Designing a minibinder against a Bacillus glutaredoxin domain

How does a small helical protein grip a surface that mixes exposed rings, flexible positive charges and loops of bare backbone? Rings offer nonpolar packing, while charged and polar groups give up water only at a cost. This site on a glutaredoxin domain-containing protein from the Bacillus cereus group presents all of them side by side.

The target sequence: MKEIILYGHDRCPYCVNAKDWLGKNSIPFMMKDTTIKENYDEYVEYKEQGVPLLIVKDLENNTEAKILGFSPDAYAKKLGK

The starting binder, 66 residues long: GDEDDDDEIIEIVEELVEIIENLIEESGGDEEDTDETLAKYWKALSGNHPKLQRGFKRYLRRRRRR

The predicted pose of the binder on its target:
């Protein structure tokens, strides 16, 4: 079971592309809008600079992966598409 | 045509700057509203889009005192 979180916002074109890709591939995810202070503060703790930031948590193995920026190839590889 | 692109980019830049200024205010006075602070938030939120980066630099020049 994987938990998928996308940090970003709708004024970022690359973030819009990431959302569209996830939707087209039927991947459930939680959008966390980084223009909201609470979500921005969560995002900062990952110590990455930029949006979109994709977090893929593997709940069975207690592991976590980060993908900075939107790359369809990187997303597909990580998410088994 | 190039003028039409500039108008759209300027609107997006100004909206993001307004969002950033609200985030700075919500920091509870931990950060000053300066050009340096604004640039820090911009790096985090802009997605490194070339047109937005160019618009932001133009915005900073016009701001000149912040």

Every structure and outcome here is a computed prediction, with no experimental test behind it. Each round mutates the best design so far, called the reference, and is compared with it. Mutated residues always belong to the binder, and the partners they touch belong to the target.

Round 1. Leu16→Glu/Ile19→Lys/Asn48→Lys introduces three charges. In the first helix, Leu16 rests against target His9 and Arg11, and Ile19 against Thr35, while Asn48 in a loop grazes Tyr14. The combination is predicted to weaken binding greatly. No reliable bound arrangement emerges, plausibly because charged groups are costly to bury where nonpolar ones sat.

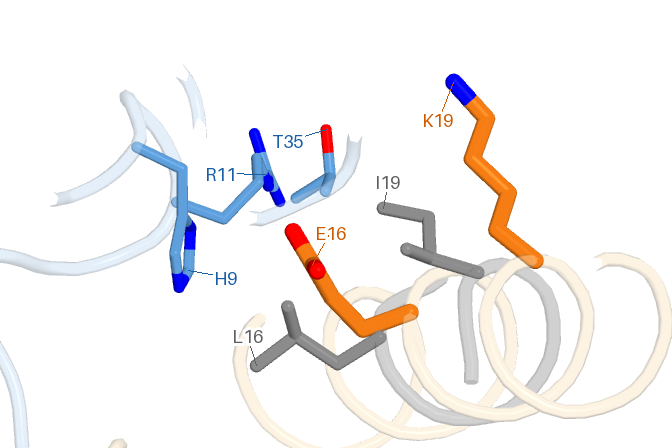
Leu16→Glu and Ile19→Lys overlaid on the reference pose, with old side chains gray, new ones orange and target His9, Arg11 and Thr35 blue. These views use one predicted model apiece and draw its polar contacts as dashes; a bond that most other predictions lack is treated as absent in the text.

Round 2. Glu15→Arg/Leu16→Ala/Lys43→Arg alters Glu15's salt bridge to target Arg11, Leu16's packing with His9 and Arg11, and a second-helix lysine that skims Gln49 and Gly50. Predicted binding weakens sharply, and the binder cannot be placed with confidence. Arg15 may repel the target's arginine, and alanine may leave a gap.

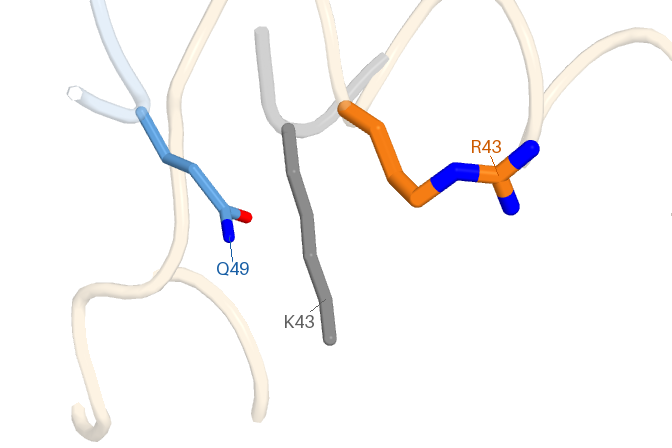
Lys43→Arg beside target Gln49.

Round 3. Leu23→Phe/Leu45→Ile swaps two leucines. Leu23, in the first helix, leans on target Lys37; Leu45, in the second, meets Thr34 and Tyr40 and hydrogen-bonds through its backbone to His9. The pair is predicted to weaken binding. Phe23 spreads over Thr35, Ile36, Lys37 and Tyr40, but binder Glu26 loses Lys37. Ile45 keeps the hydrogen bond while trading its packing partners for His9. The losses may outweigh the ring's broader reach.

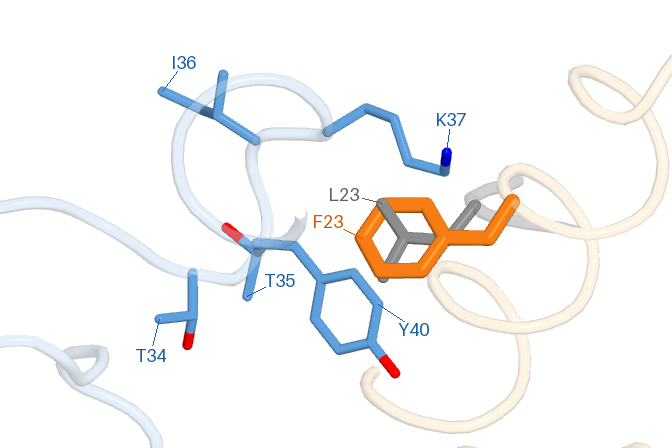
Leu23→Phe with target Thr35, Ile36, Lys37 and Tyr40.

Round 4. In Gly1→Ser/Ile12→Leu/Ala44→Lys, the terminal glycine has no lasting partner, first-helix Ile12 touches target Arg11, and second-helix Ala44 holds Tyr43 by packing and a backbone hydrogen bond. This set is predicted to strengthen binding and becomes the reference. Leu12 stays on Arg11. Lys44 keeps the Tyr43 contacts, extends along Tyr40, Val44 and Gln49, and hydrogen-bonds to the backbone of Glu48. A long hydrocarbon stem with a polar tip seems suited to this junction of helix and loop, though the other mutations may contribute.

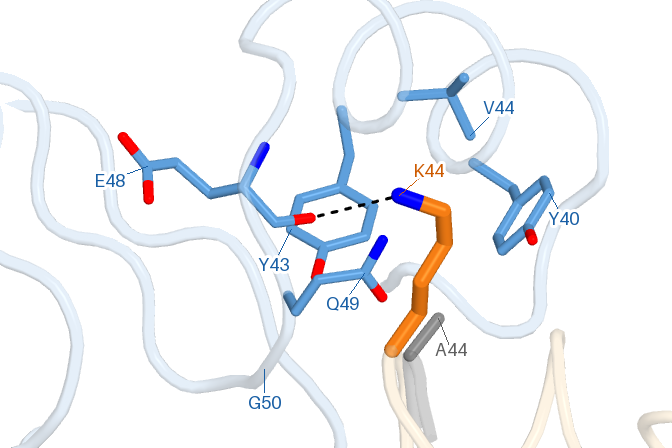
Ala44→Lys with target Tyr40, Tyr43, Val44, Glu48 and Gln49.

Round 5. Glu26→Asp/His49→Phe changes a first-helix glutamate lying against target Lys37 and a loop histidine on Pro13 and Tyr14. Binding is predicted to weaken. The shorter Asp26 hardly reaches Lys37, while Phe49 retains the histidine's partners. Either the lost reach or the less polar ring could be responsible.

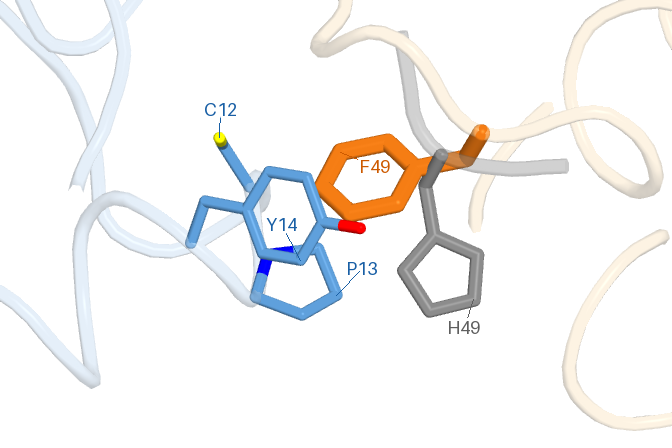
His49→Phe beside target Cys12, Pro13 and Tyr14.

Round 6. Ile19→Leu/Ser46→Gly reshapes a side chain touching target Arg11 and Thr35 and removes one in the second helix that brushes Cys12 and Val51. Predicted binding is essentially unchanged, so the reference stays. Leu19 keeps the same partners, and Gly46 has no persistent contact. Position 19 apparently tolerates a similar aliphatic residue.

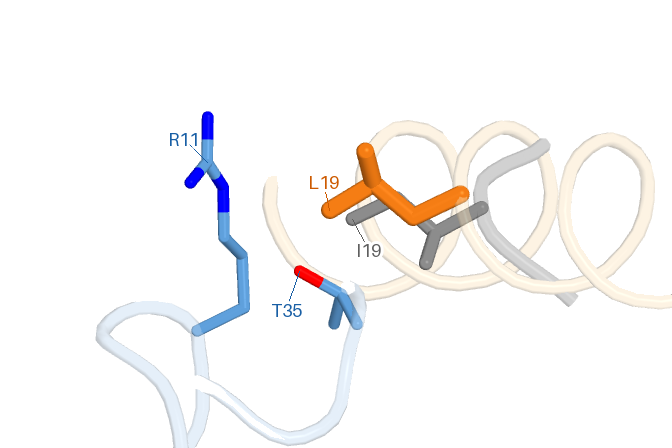
Ile19→Leu with target Arg11 and Thr35.

Round 7. Glu26→Ala/Tyr41→Leu/Leu45→Met replaces a partner of target Lys37 and two second-helix residues that press against Tyr40, with Leu45 also bonded to His9. A large weakening of binding is predicted, with no dependable pose. Disturbing the cover over Tyr40 while trimming Glu26 may remove too much support at once.

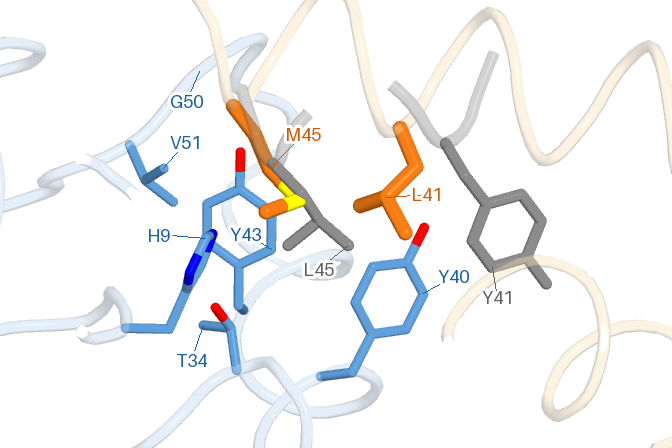
Leu45→Met and Tyr41→Leu overlaid on the reference pose, near target His9, Thr34, Tyr40 and Tyr43.

Round 8. Glu15→Asp/Gly55→Ala shortens the acid paired with target Arg11 and adds a methyl group at a third-helix position without steady target contact. These mutations are predicted to strengthen binding, and both carry forward. Asp15 preserves the salt bridge and also nestles against Arg11, while Ala55 still has no steady partner. A shorter acid may lose less freedom on pairing, and alanine may steady the helix, but the two effects cannot be separated.

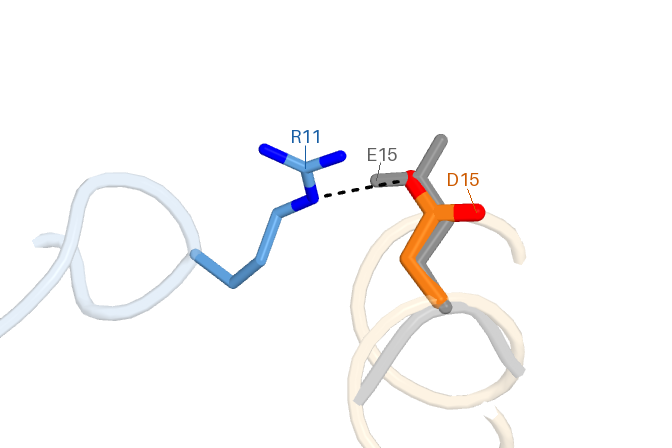
Glu15→Asp facing target Arg11.

Round 9. Ile19→Thr/Lys43→Phe/Ser46→His changes a contact with target Thr35 and two glancing ones: Lys43 near Gln49 and Gly50, and Ser46 near Cys12 and Val51. Modelled binding weakens markedly. Thr19 keeps Thr35, Phe43 settles on Gln49, and His46 only skims the surface. The binder shifts, however, and its Lys44 loses packing with Tyr40 and Gln49 and a backbone bond to Val51. The added rings may push the second helix out of position.

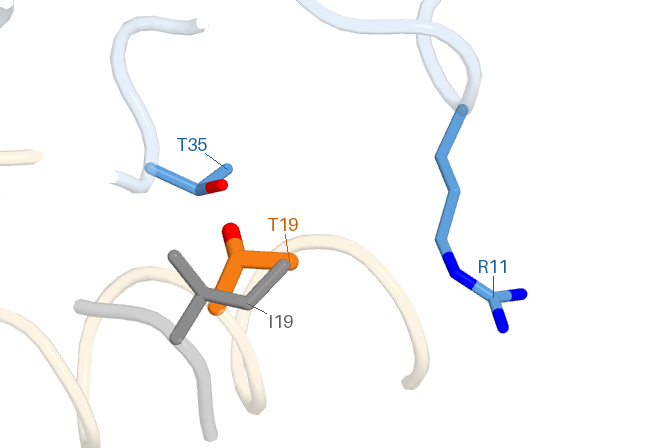
Ile19→Thr near target Arg11 and Thr35.

Round 10. Next comes Lys44→Asn/Leu52→Val. Lys44 spans target Tyr40, Tyr43, Val44 and Gln49 and bonds to the neighboring loop backbone, while third-helix Leu52 touches Pro13. The change is predicted to weaken binding. Asn44 stays on both tyrosines and gains a hydrogen bond to Tyr40, but gives up Val44 and the loop. Val52 falls away from Pro13. Both replacements appear too short.

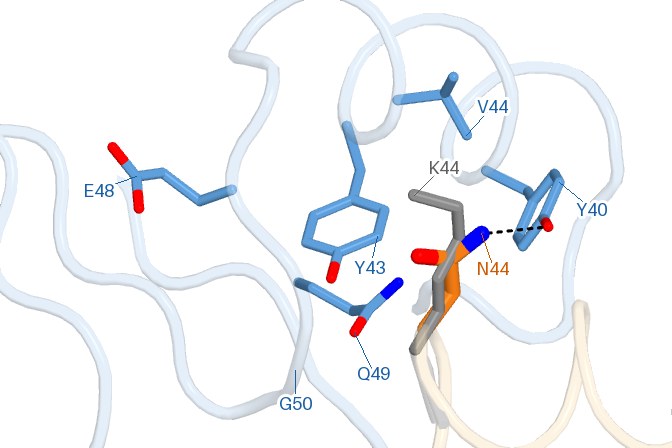
Lys44→Asn among target Tyr40, Tyr43, Val44, Glu48 and Gln49.

Round 11. Leu12→Ile/Lys44→Ala/His49→Phe restores two starting residues and swaps a ring. Leu12 touches target Arg11, Lys44 stretches from Tyr40 to the Glu48 loop, and His49 covers Pro13 and Tyr14. Binding is expected to weaken substantially. Ile12 just grazes Arg11, and Ala44 retains only Tyr40 packing and its backbone bond to Tyr43. Phe49 keeps its partners, but binder Leu52 loses Pro13. These scattered losses probably add up.

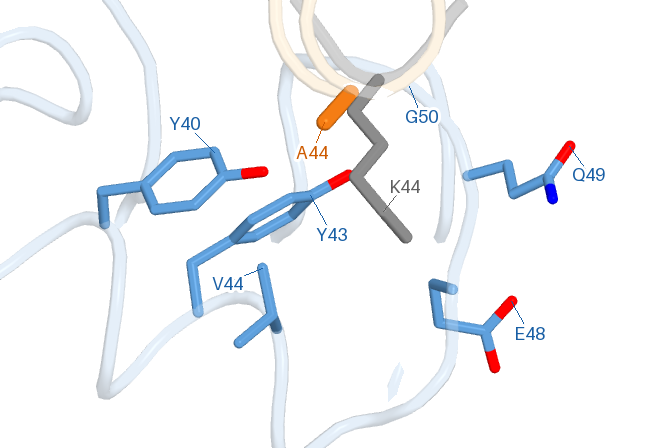
Lys44→Ala beside target Tyr40, Tyr43, Val44, Glu48 and Gln49.

Round 12. Ile19→Tyr/Leu23→Phe puts rings on successive helical turns, where Ile19 meets target Thr35 and Leu23 meets Lys37 and Tyr40. The pair is predicted to weaken binding severely, leaving no convincing complex. Crowding is a plausible cause and would fit round 3, although Phe23 is never tried alone.

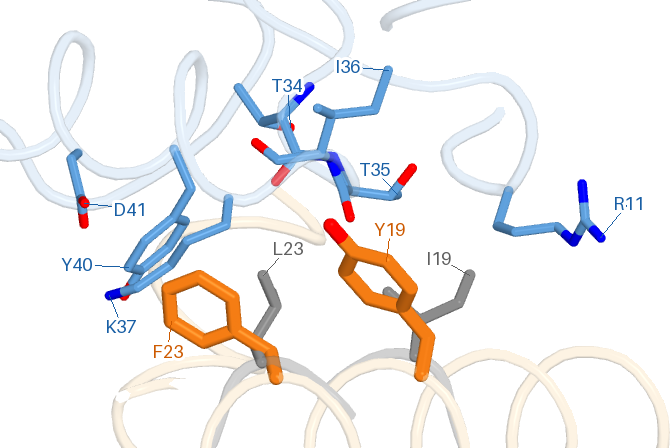
Ile19→Tyr and Leu23→Phe overlaid on the reference pose, near target Arg11, Thr35, Lys37 and Tyr40.

Round 13. Leu16→Asp/Leu45→Phe alters neighbors of target His9: Leu16 lies against it, and Leu45 bonds to it through the backbone while touching Tyr40. Predicted binding is far weaker, and the binder's placement becomes uncertain. A buried acid, an oversized ring or both could be to blame.

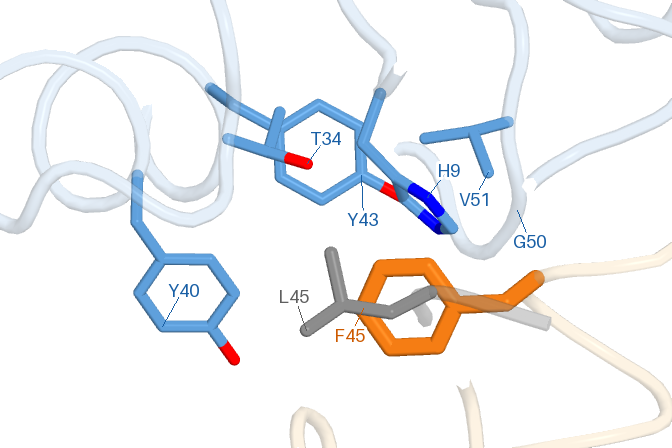
Leu45→Phe near target His9, Thr34, Tyr40 and Tyr43.

Round 14. Asn22→Arg/Leu52→Met lengthens a first-helix residue with no stable partner and the leucine on target Pro13. The result is predicted to strengthen binding and takes over as the reference. Arg22 hydrogen-bonds to the backbone of Thr35, and Met52 keeps Pro13. Elsewhere on the binder, Leu12 gains Pro13, and Lys43 forms a backbone-to-backbone bond with Gly50. The benefit may come from the new polar anchor, a closer fit around the proline, or both.

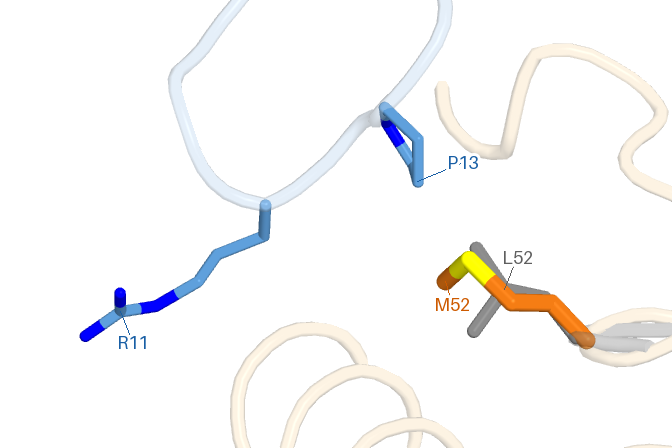
Leu52→Met with target Arg11 and Pro13.

Round 15. Arg22→His/Leu45→Phe replaces the arginine bonded to target Thr35 and the leucine contacting His9, Thr34 and Tyr40. Computed binding weakens greatly. His22 has no lasting contact. Phe45 keeps the leucine's partners and adds Thr35, yet binder Leu23 loses Tyr40 and binder Leu12 loses Pro13. Histidine seems too short, and the larger residue at 45 may unsettle the surrounding fit.

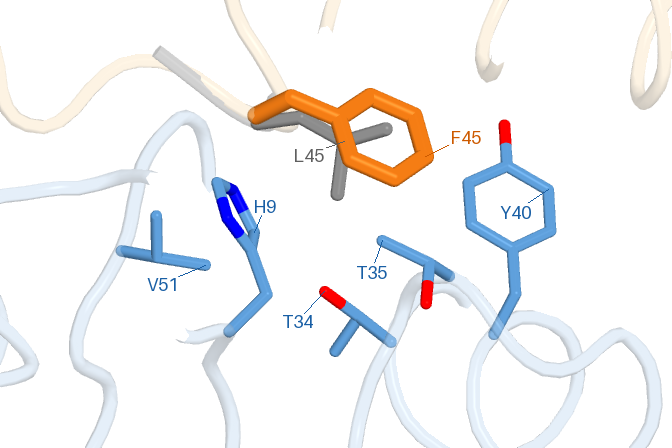
Leu45→Phe among target His9, Thr34, Thr35, Tyr40 and Val51.

Round 16. Arg22→Gln/Leu23→Ala/Tyr41→Leu shrinks three side chains. Arg22 reaches the backbone of target Thr35, Leu23 lies across Lys37 and Tyr40, and Tyr41 also meets Tyr40. Together the mutations are predicted to weaken binding drastically. With no trustworthy pose to inspect, lost packing around Tyr40 and a broken bond to Thr35 remain only likely explanations.

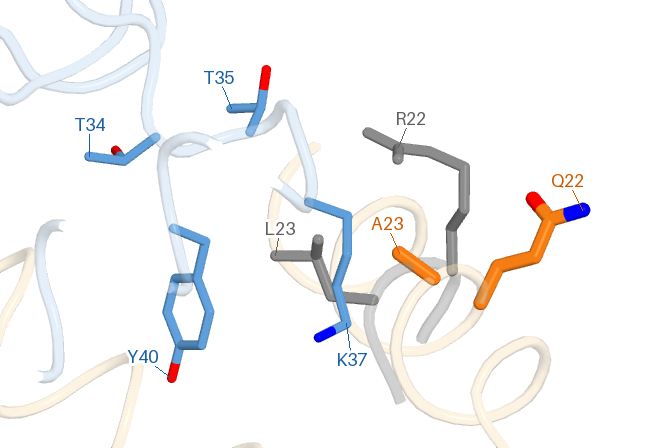
Leu23→Ala and Arg22→Gln overlaid on the reference pose, near target Thr34, Thr35, Lys37 and Tyr40.

The best design comes from round 14 and is predicted to bind far more strongly than the start. It carries Gly1→Ser/Ile12→Leu/Glu15→Asp/Asn22→Arg/Ala44→Lys/Leu52→Met/Gly55→Ala.

Its sequence: SDEDDDDEIIELVEDLVEIIERLIEESGGDEEDTDETLAKYWKKLSGNHPKMQRAFKRYLRRRRRR

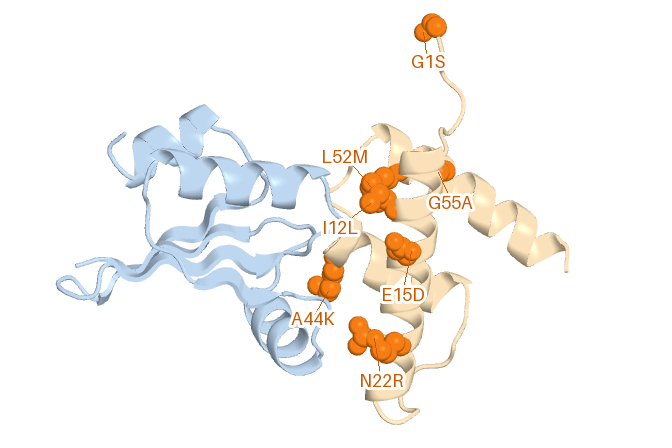
The whole final complex, with the target pale blue, the binder pale orange and side chains that differ from the start as orange spheres.

Because every round combines mutations, the preferences at single positions are inferences. The predictions favor an interface built on medium-sized aliphatic side chains: binder Leu16 on target His9, isoleucine or leucine at 19 on Arg11 and Thr35, and Leu23 and Leu45 joining Tyr41 around target Tyr40. Binder Leu12, His49 and Met52 cover target Pro13.

Around that packing, they favor polar side chains of suitable length: aspartate at 15 for target Arg11, glutamate at 26 for Lys37, and long basic residues, Arg22 and Lys44, that reach the target backbone at Thr35 and Glu48. They disfavor designs that put a charge at 16 or 19, reverse the charge at 15, introduce rings at 19, 23, 43, 45 or 46, place phenylalanine at 49, or shorten the side chains at 16, 22, 23, 26, 41, 44 or 52.